# Minibinder variants against an AbiEi antitoxin transcriptional regulator

The target is the transcriptional regulator and AbiEi antitoxin of a type IV toxin-antitoxin system from unclassified Elusimicrobiota.

Target sequence: MSKNRTASEKLFEIAESQQGYFTYKQALSAGYYRDAAHFHAKSGEWLRVKRGIYRLARFPVSERPDLVLWSLWSTDRGGEVQGVYSYQTALAFYEVTDANPAKLHMTVPLKFRKFHSPPKGIVLHRAELKESEIRKQQGYCVTTPLKTLQDMFSAQLMDANEIKLAAKQAVRLGIMTPTEADTVSSLKND

Starting binder sequence: MEKEYKRFLELRDLLADSDDDKIMSEAAELFRKFRKNGIIPEEIMEKYNLGDFEDDIEEQEAEQ

Predicted structure:
Amino acid sequence: MSKNRTASEKLFEIAESQQGYFTYKQALSAGYYRDAAHFHAKSGEWLRVKRGIYRLARFPVSERPDLVLWSLWSTDRGGEVQGVYSYQTALAFYEVTDANPAKLHMTVPLKFRKFHSPPKGIVLHRAELKESEIRKQQGYCVTTPLKTLQDMFSAQLMDANEIKLAAKQAVRLGIMTPTEADTVSSLKND
Amino acid sequence: MEKEYKRFLELRDLLADSDDDKIMSEAAELFRKFRKNGIIPEEIMEKYNLGDFEDDIEEQEAEQ
């Protein structure tokens, strides 16, 4: 099977994995020239959604474009996405509680830095996440249900009874094993 | 030069929630002036991740 992909084919694969969105740096990595954004935005083929972030026009607007957009915002200088949705945002994602946060909560590495201050709609948490604590989605990542509940408990944002109820719901929904639910239900506040 | 540095930091904060190309262009102009004059110490470059800002400048120029 041939491995000779055009820049357009490489970009399509990237954008498809991210619900049609991509960064300027990702377009360069796919093989586009520096001035490609000017020409493709002018033709209407690339729709600019934020500085350095585009959507291929042929993709429909995703249901939660904010999740893809702000994940791509968390890209470091090497082009690697650093943010993982967590805390109240992950709770709402899994539907294990009635959480409906007004801001997006994401966890970034301790060394994460952007030139800009975080936008007003973003709450950053700083921690080193293990690969086993991250669940991949299409164009963003979320902490696992277990890690999410551990974080909420450690931050004293949910008490033991709330954790127990959320863990039972997670087992009913099939997103947490009974063993994981037992682990998080045994946490103590002292 | 202190007045221009204070303006640069103000523009940095505005850019957190704005894609306004005029704000970006003013910030870029000030940054280039500081770099040409050798005013920015390396510890300030690191503290504010000004390399990330240089990447943003390059992206803006390529889009225009």

All structures and effects on binding described here are computed rather than measured, and are best read as plausible estimates.

## Helix 4 and the contacts around target Phe115

Candidate 1 mutates binder glutamate 59 to isoleucine in helix 4, where the glutamate rests against target Tyr24. The mutation is computed to be strongly favorable and gives the new running best. Ile59 keeps the Tyr24 contact and adds target Arg51 and Gly52, which binder Glu63 now also reaches, while binder Glu58 loses its salt bridge to target Arg34. A branched hydrocarbon probably suits the aromatic ring and the arginine's aliphatic stem better than a carboxylate does.

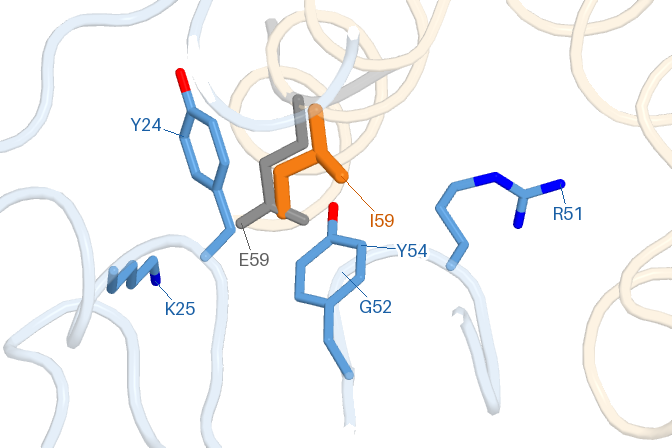
Glutamate 59 to isoleucine, with the old side chain in gray, the new one in orange and target residues, including Tyr24, Arg51 and Gly52, in blue. These views use one predicted model apiece and draw its polar contacts as dashes; the text follows the consensus of the predictions, so the two can differ.

Candidate 2 changes binder phenylalanine 53 to leucine, replacing a helix 4 ring that touches target Phe115. The computed effect is neutral, and the running best stands. Leu53 also meets Phe115, suggesting that this contact does not require an aromatic side chain.

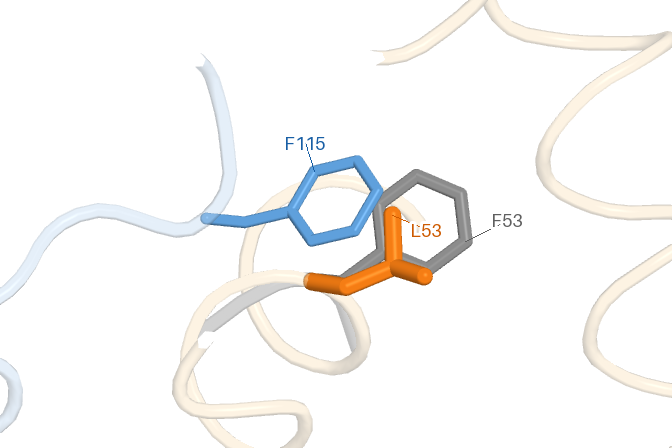
Phenylalanine 53 to leucine, beside target Phe115.

In candidate 3, the mutation is binder glutamate 46 to isoleucine, at a helix 3 position whose backbone hydrogen bonds to target Arg113. It is computed to make little difference and is not retained. The hydrogen bond survives, as is reasonable for a main-chain interaction.

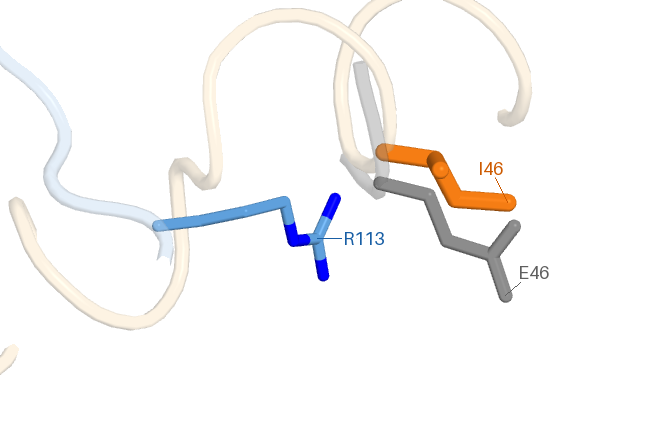
Glutamate 46 to isoleucine, with target Arg113.

Candidate 4 mutates binder arginine 12 to methionine in helix 1. The arginine lies against target Phe115 and His116 and hydrogen bonds to the Phe115 backbone. This change is computed to be strongly unfavorable, so Arg12 stays. The variant cannot be placed reliably on the target, but a plausible cause is that the methionine side chain cannot donate that hydrogen bond.

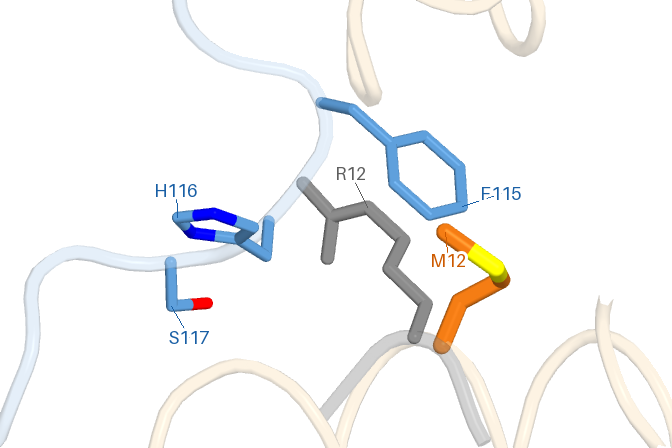
Arginine 12 to methionine, overlaid on the earlier design's pose, with target Phe115, His116 and Ser117.

Candidate 5 changes binder aspartate 13 to glutamate, lengthening a helix 1 residue that only grazes target Ser117. The mutation is computed to be favorable and joins the running best. Glu13 hydrogen bonds to Ser117, presumably because the extra methylene brings the same charged group within reach.

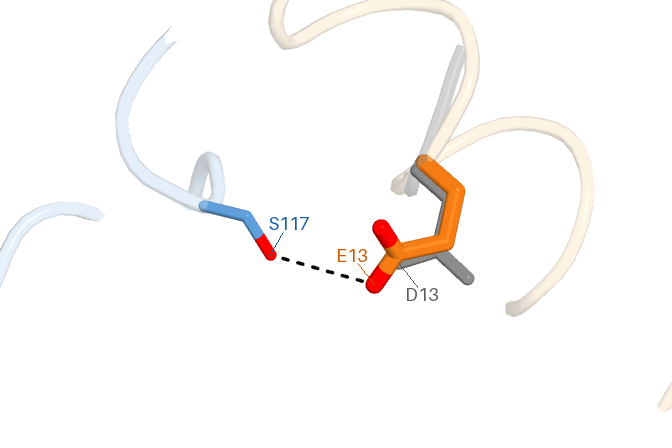
Aspartate 13 to glutamate, next to target Ser117.

## The region around target Arg77 and Lys114, and a binder loop

Candidate 6 combines two helix 4 mutations, aspartate 52 to glutamate and glutamate 58 to leucine. Binder Asp52 contacts target Arg77, Lys114 and Phe115, with a salt bridge to Lys114 and a hydrogen bond to the Phe115 backbone. Binder Glu58 is again paired with target Arg34 in the running best. The combination is computed to be neutral, and neither mutation is kept. Glu52 preserves the polar interactions but no longer packs against Phe115, and Leu58 finds no stable partner. Their separate effects cannot be resolved.

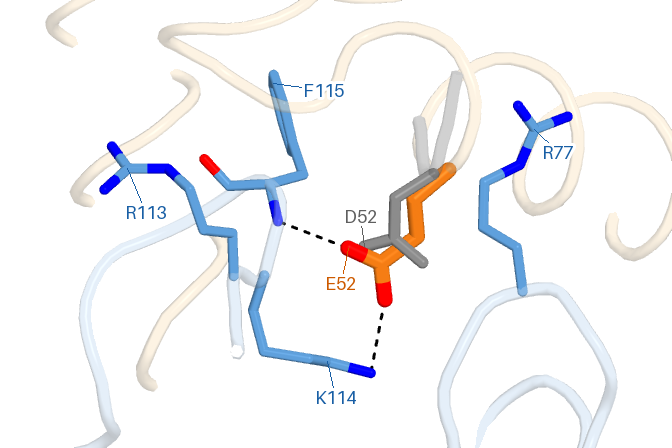
Aspartate 52 to glutamate, among target Arg77, Arg113, Lys114 and Phe115.

Candidate 7 mutates binder asparagine 49 to tyrosine and aspartate 56 to valine. Asn49, in a loop, touches target Arg113 and hydrogen bonds to its backbone, while Asp56, in helix 4, hydrogen bonds to target His116. Together they are computed to be favorable, and both are carried forward. Tyr49 lies against target Arg77, Arg113 and Lys114. Val56 and binder Leu15 now meet target Phe115, which binder Phe8 and Leu50 leave. The new packing may outweigh the lost hydrogen bonds, although neither mutation can be credited alone.

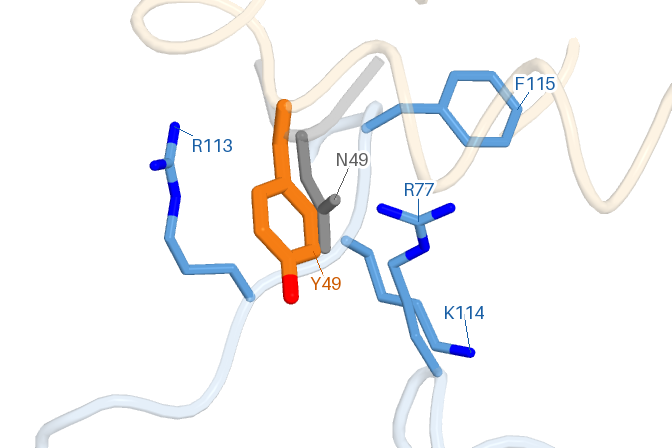
Asparagine 49 to tyrosine, with target Arg77, Arg113, Lys114 and Phe115.

Candidate 8 changes binder isoleucine 39 to valine, at a loop position without lasting contact with the target. The result is computed to be essentially unchanged, and Ile39 remains. Valine does not engage the target either, which probably explains the tolerance.

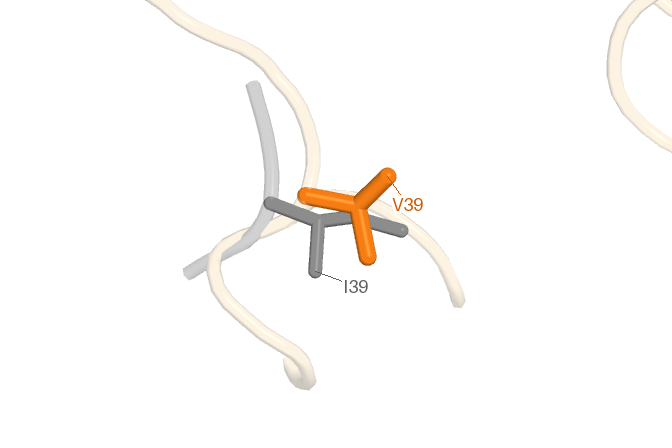
Isoleucine 39 to valine, with no target residue near enough to draw.

Candidate 9 makes the binder mutation aspartate 52 to glutamate on its own. Here Asp52 sits against target Arg77, Lys114 and Phe115 and hydrogen bonds to the Phe115 backbone. The mutation is computed to be strongly unfavorable and is discarded. No dependable arrangement of the complex emerges, so contacts cannot explain the contrast with candidate 6. The longer side chain may be harder to accommodate with binder Tyr49 and Val56 present, but the two candidates also differ at position 58.

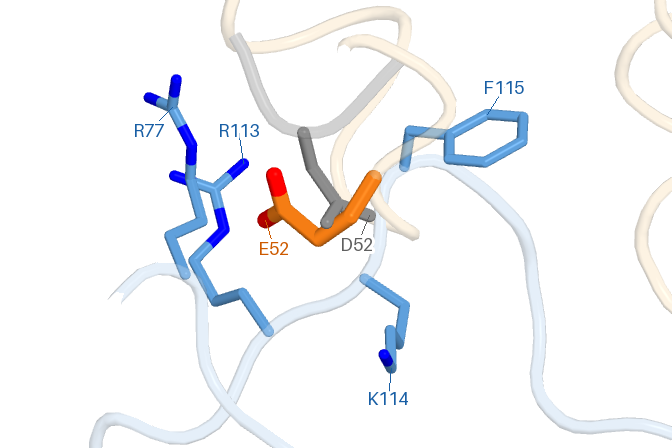
Aspartate 52 to glutamate, overlaid on the earlier design's pose, with target Arg77, Lys114 and Phe115.

## Contacts with target Arg51, Lys25 and the Phe115 loop

Candidate 10 pairs binder aspartate 19 to tyrosine with phenylalanine 53 to leucine. From its loop, Asp19 forms salt bridges with target Arg48 and Arg51, touches Lys50 and shares hydrogen bonds with Arg51, while Phe53 touches target Phe115. The pair is computed to be strongly unfavorable and is not adopted. The binder shifts, placing Tyr19 against target His116 and separating binder Glu13 from target Ser117. Since Leu53 is neutral in candidate 2, removal of the aspartate from its basic site is the likelier cause.

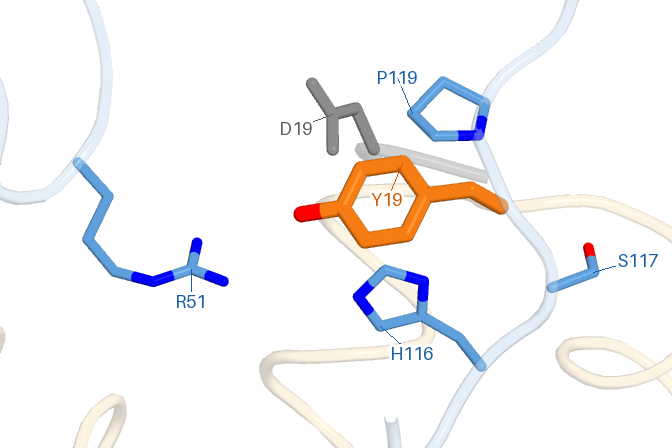
Aspartate 19 to tyrosine, with the old binder overlaid on the new pose near target Arg51, His116, Ser117 and Pro119.

Candidate 11 mutates binder aspartate 55 to glutamate and glutamate 61 to tryptophan, both in helix 4. Asp55 forms salt bridges with target Lys25 and Arg77, and Glu61 with target Arg34. The running best is retained, as the combination is computed to be strongly unfavorable. The variant's position on the target is uncertain. Altered reach at 55, or lost charge and added bulk at 61, could be responsible.

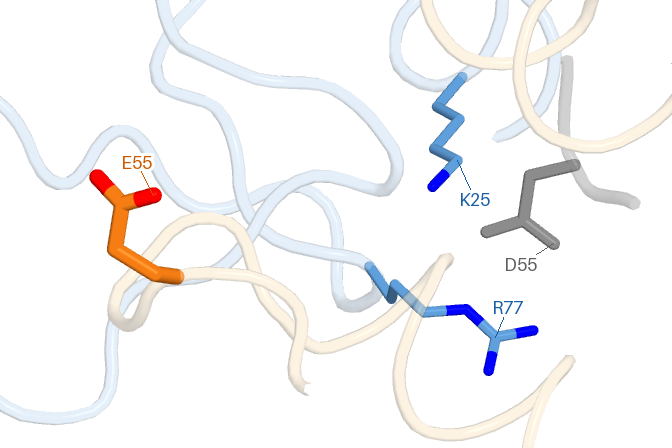
Aspartate 55 to glutamate, overlaid on the earlier design's pose, with target Lys25 and Arg77.

Candidate 12 changes binder aspartate 52 to valine, at the site bordered by target Arg77, Lys114 and Phe115. This is computed to be unfavorable, and Asp52 stays. Valine still touches Arg77 and Phe115 but loses Lys114 and the hydrogen bond to the Phe115 backbone, and binder Tyr49 parts from Arg77. With candidate 9, this suggests that both polarity and short length matter in the running best.

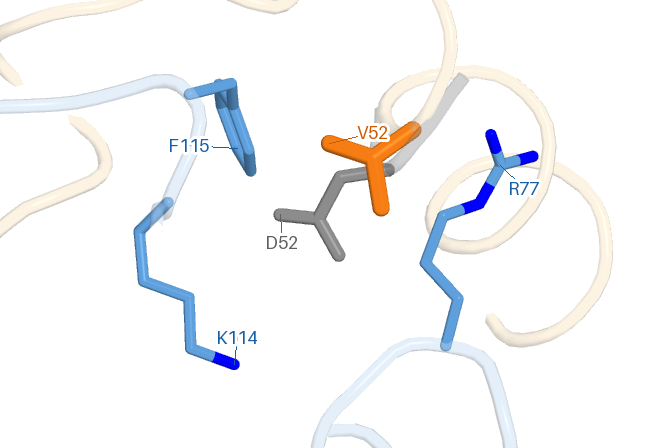
Aspartate 52 to valine, beside target Arg77, Lys114 and Phe115.

In candidate 13, the mutation is binder arginine 12 to lysine, where the arginine rests on target Phe115 and hydrogen bonds to its backbone. It is computed to be strongly unfavorable and is set aside. Lysine keeps these interactions, although binder Val56 loses touch with Phe115. The contacts do not account for so large an effect, but the methionine and lysine results both point to a role for the flat guanidinium group.

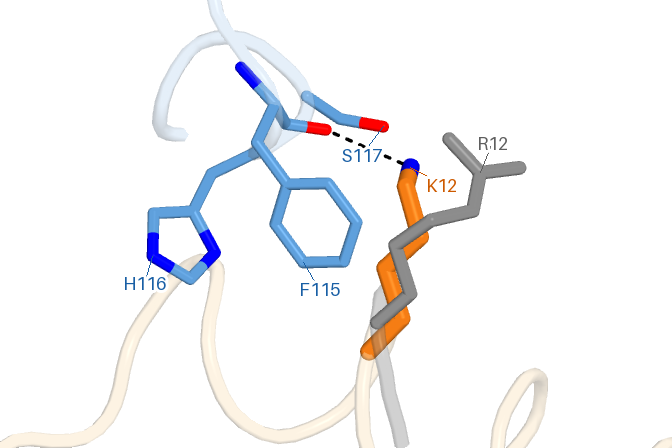
Arginine 12 to lysine, with target Phe115, His116 and Ser117.

Candidate 14 mutates binder glutamate 46 to aspartate. Glu46 now has a salt bridge to target Arg113 as well as its backbone hydrogen bond. The change is computed to be neutral, leaving the running best in place. Asp46 keeps only the hydrogen bond, so the salt bridge appears dispensable.

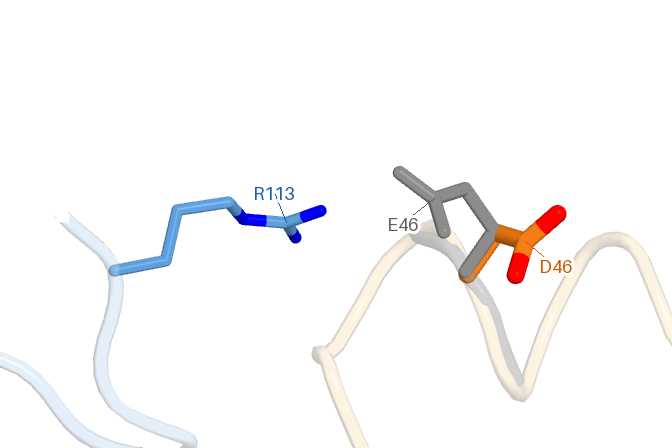
Glutamate 46 to aspartate, next to target Arg113.

Candidate 15 combines binder aspartate 55 to tyrosine with isoleucine 59 to leucine. Asp55 pairs with target Lys25 and Arg77, and Ile59 lies against target Tyr24 and Arg51. The combination is computed to be strongly unfavorable, and both mutations are dropped. Tyr55 touches target Lys25 and Gly52 without the salt bridges, while Leu59 retains only Tyr24. Lost charge pairing and altered branching may each contribute.

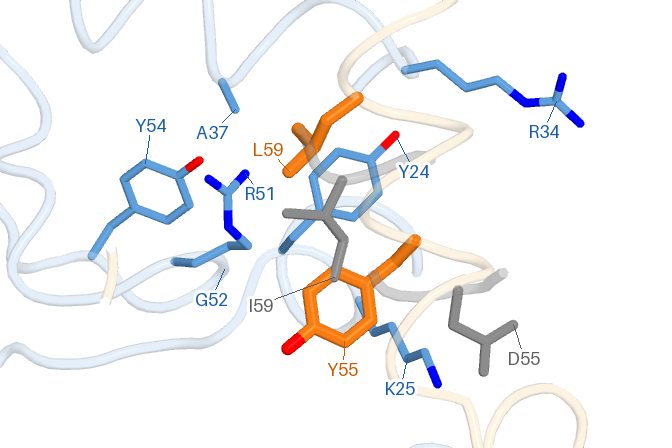
Isoleucine 59 to leucine and aspartate 55 to tyrosine, with target residues including Tyr24, Lys25, Arg51 and Gly52.

## Contacts with target Tyr54, Arg113 and Ser117

Candidate 16 changes binder glutamate 63 to tyrosine at the end of helix 4. The glutamate forms a salt bridge with target Arg48, touches Arg51 and hydrogen bonds to Tyr54 and the Gly52 backbone. The mutation is computed to be strongly unfavorable, so Glu63 is kept. Although the variant has no trustworthy placement, a bulky neutral ring seems unlikely to reproduce that polar network.

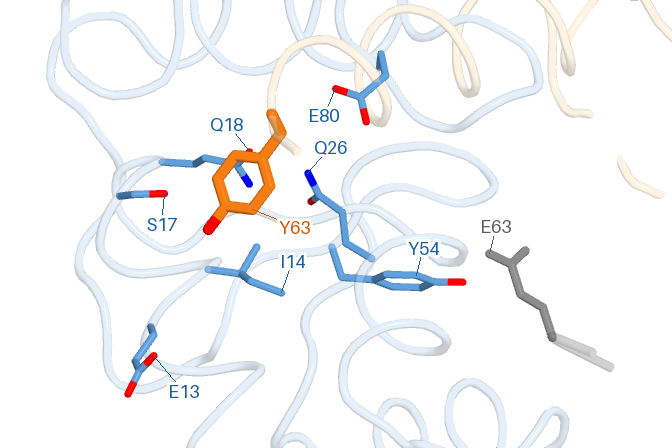
Glutamate 63 to tyrosine, overlaid on the earlier design's pose, with target residues including Gln18, Gln26 and Tyr54.

Candidate 17 mutates binder glutamate 46 to valine, where the glutamate engages target Arg113 through both backbone and side chain. This is computed to be strongly unfavorable and is not carried forward. The modelled complex is too uncertain to supply an explanation. Lost charge or branching alone is an unconvincing reason, because isoleucine is tolerated here, albeit in an earlier background.

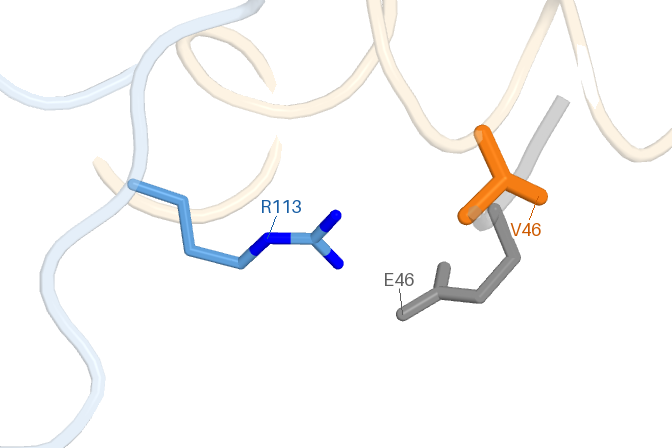
Glutamate 46 to valine, overlaid on the earlier design's pose, with target Arg113.

Candidate 18 changes binder glutamate 13 to tyrosine, replacing a residue that hydrogen bonds to the side chain and backbone of target Ser117. The effect is computed to be strongly unfavorable, and Glu13 remains. No well-defined binding mode is obtained. Considered alongside aspartate, tyrosine suggests that this site prefers a carboxylate with glutamate's reach.

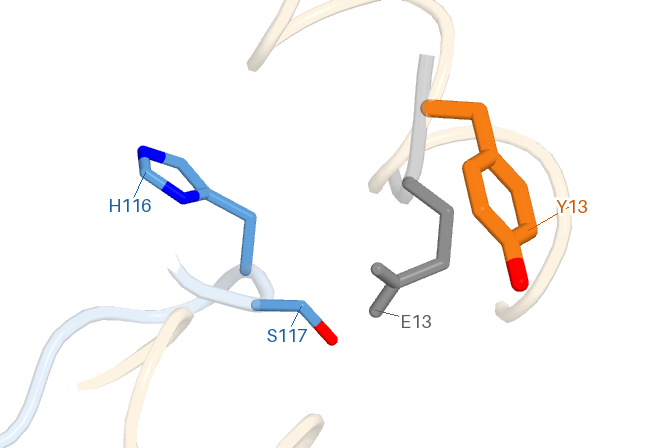
Glutamate 13 to tyrosine, overlaid on the earlier design's pose, with target His116 and Ser117.

## The interface as a whole

The best design overall is candidate 7, which is computed to be strongly favorable relative to the start. It carries aspartate 13 to glutamate, asparagine 49 to tyrosine, aspartate 56 to valine and glutamate 59 to isoleucine.

Final binder sequence: MEKEYKRFLELRELLADSDDDKIMSEAAELFRKFRKNGIIPEEIMEKYYLGDFEDVIEIQEAEQ

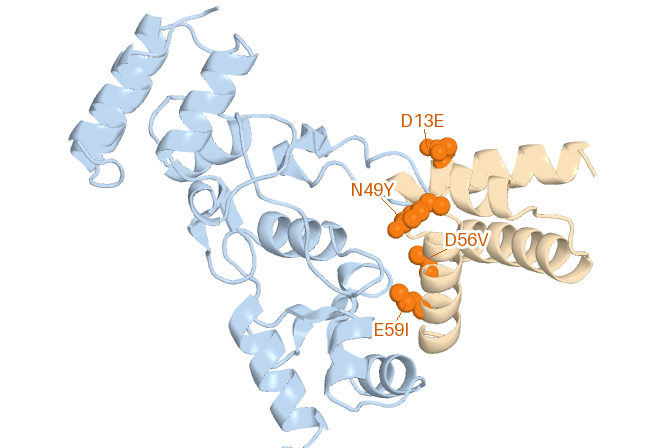
The final complex, with the target in pale blue, the binder in pale orange and side chains that differ from the start as orange spheres.

The predictions favor a binder that meets this arginine- and lysine-rich surface with well-placed carboxylates and covers its aromatic residues with nonpolar groups. Single mutations support binder Ile59 against target Tyr24 and Arg51, Arg12 and Asp52 at the target Phe115 backbone, Glu13 at target Ser117, and Glu63 at target Arg48 and Tyr54. Paired mutations give less direct support to binder Asp19 and Asp55 as salt-bridge partners, Tyr49 along the target's basic side chains, and Val56 on target Phe115.

The predictions disfavor replacing the engaged carboxylates with large aromatic residues. Preserving charge is also no guarantee, as lysine at binder position 12 and glutamate at 52 show in the final background. Valine at 39, aspartate at 46 and leucine at 53 are tolerated where tested singly but bring no computed gain, whereas valine at 46 is best avoided.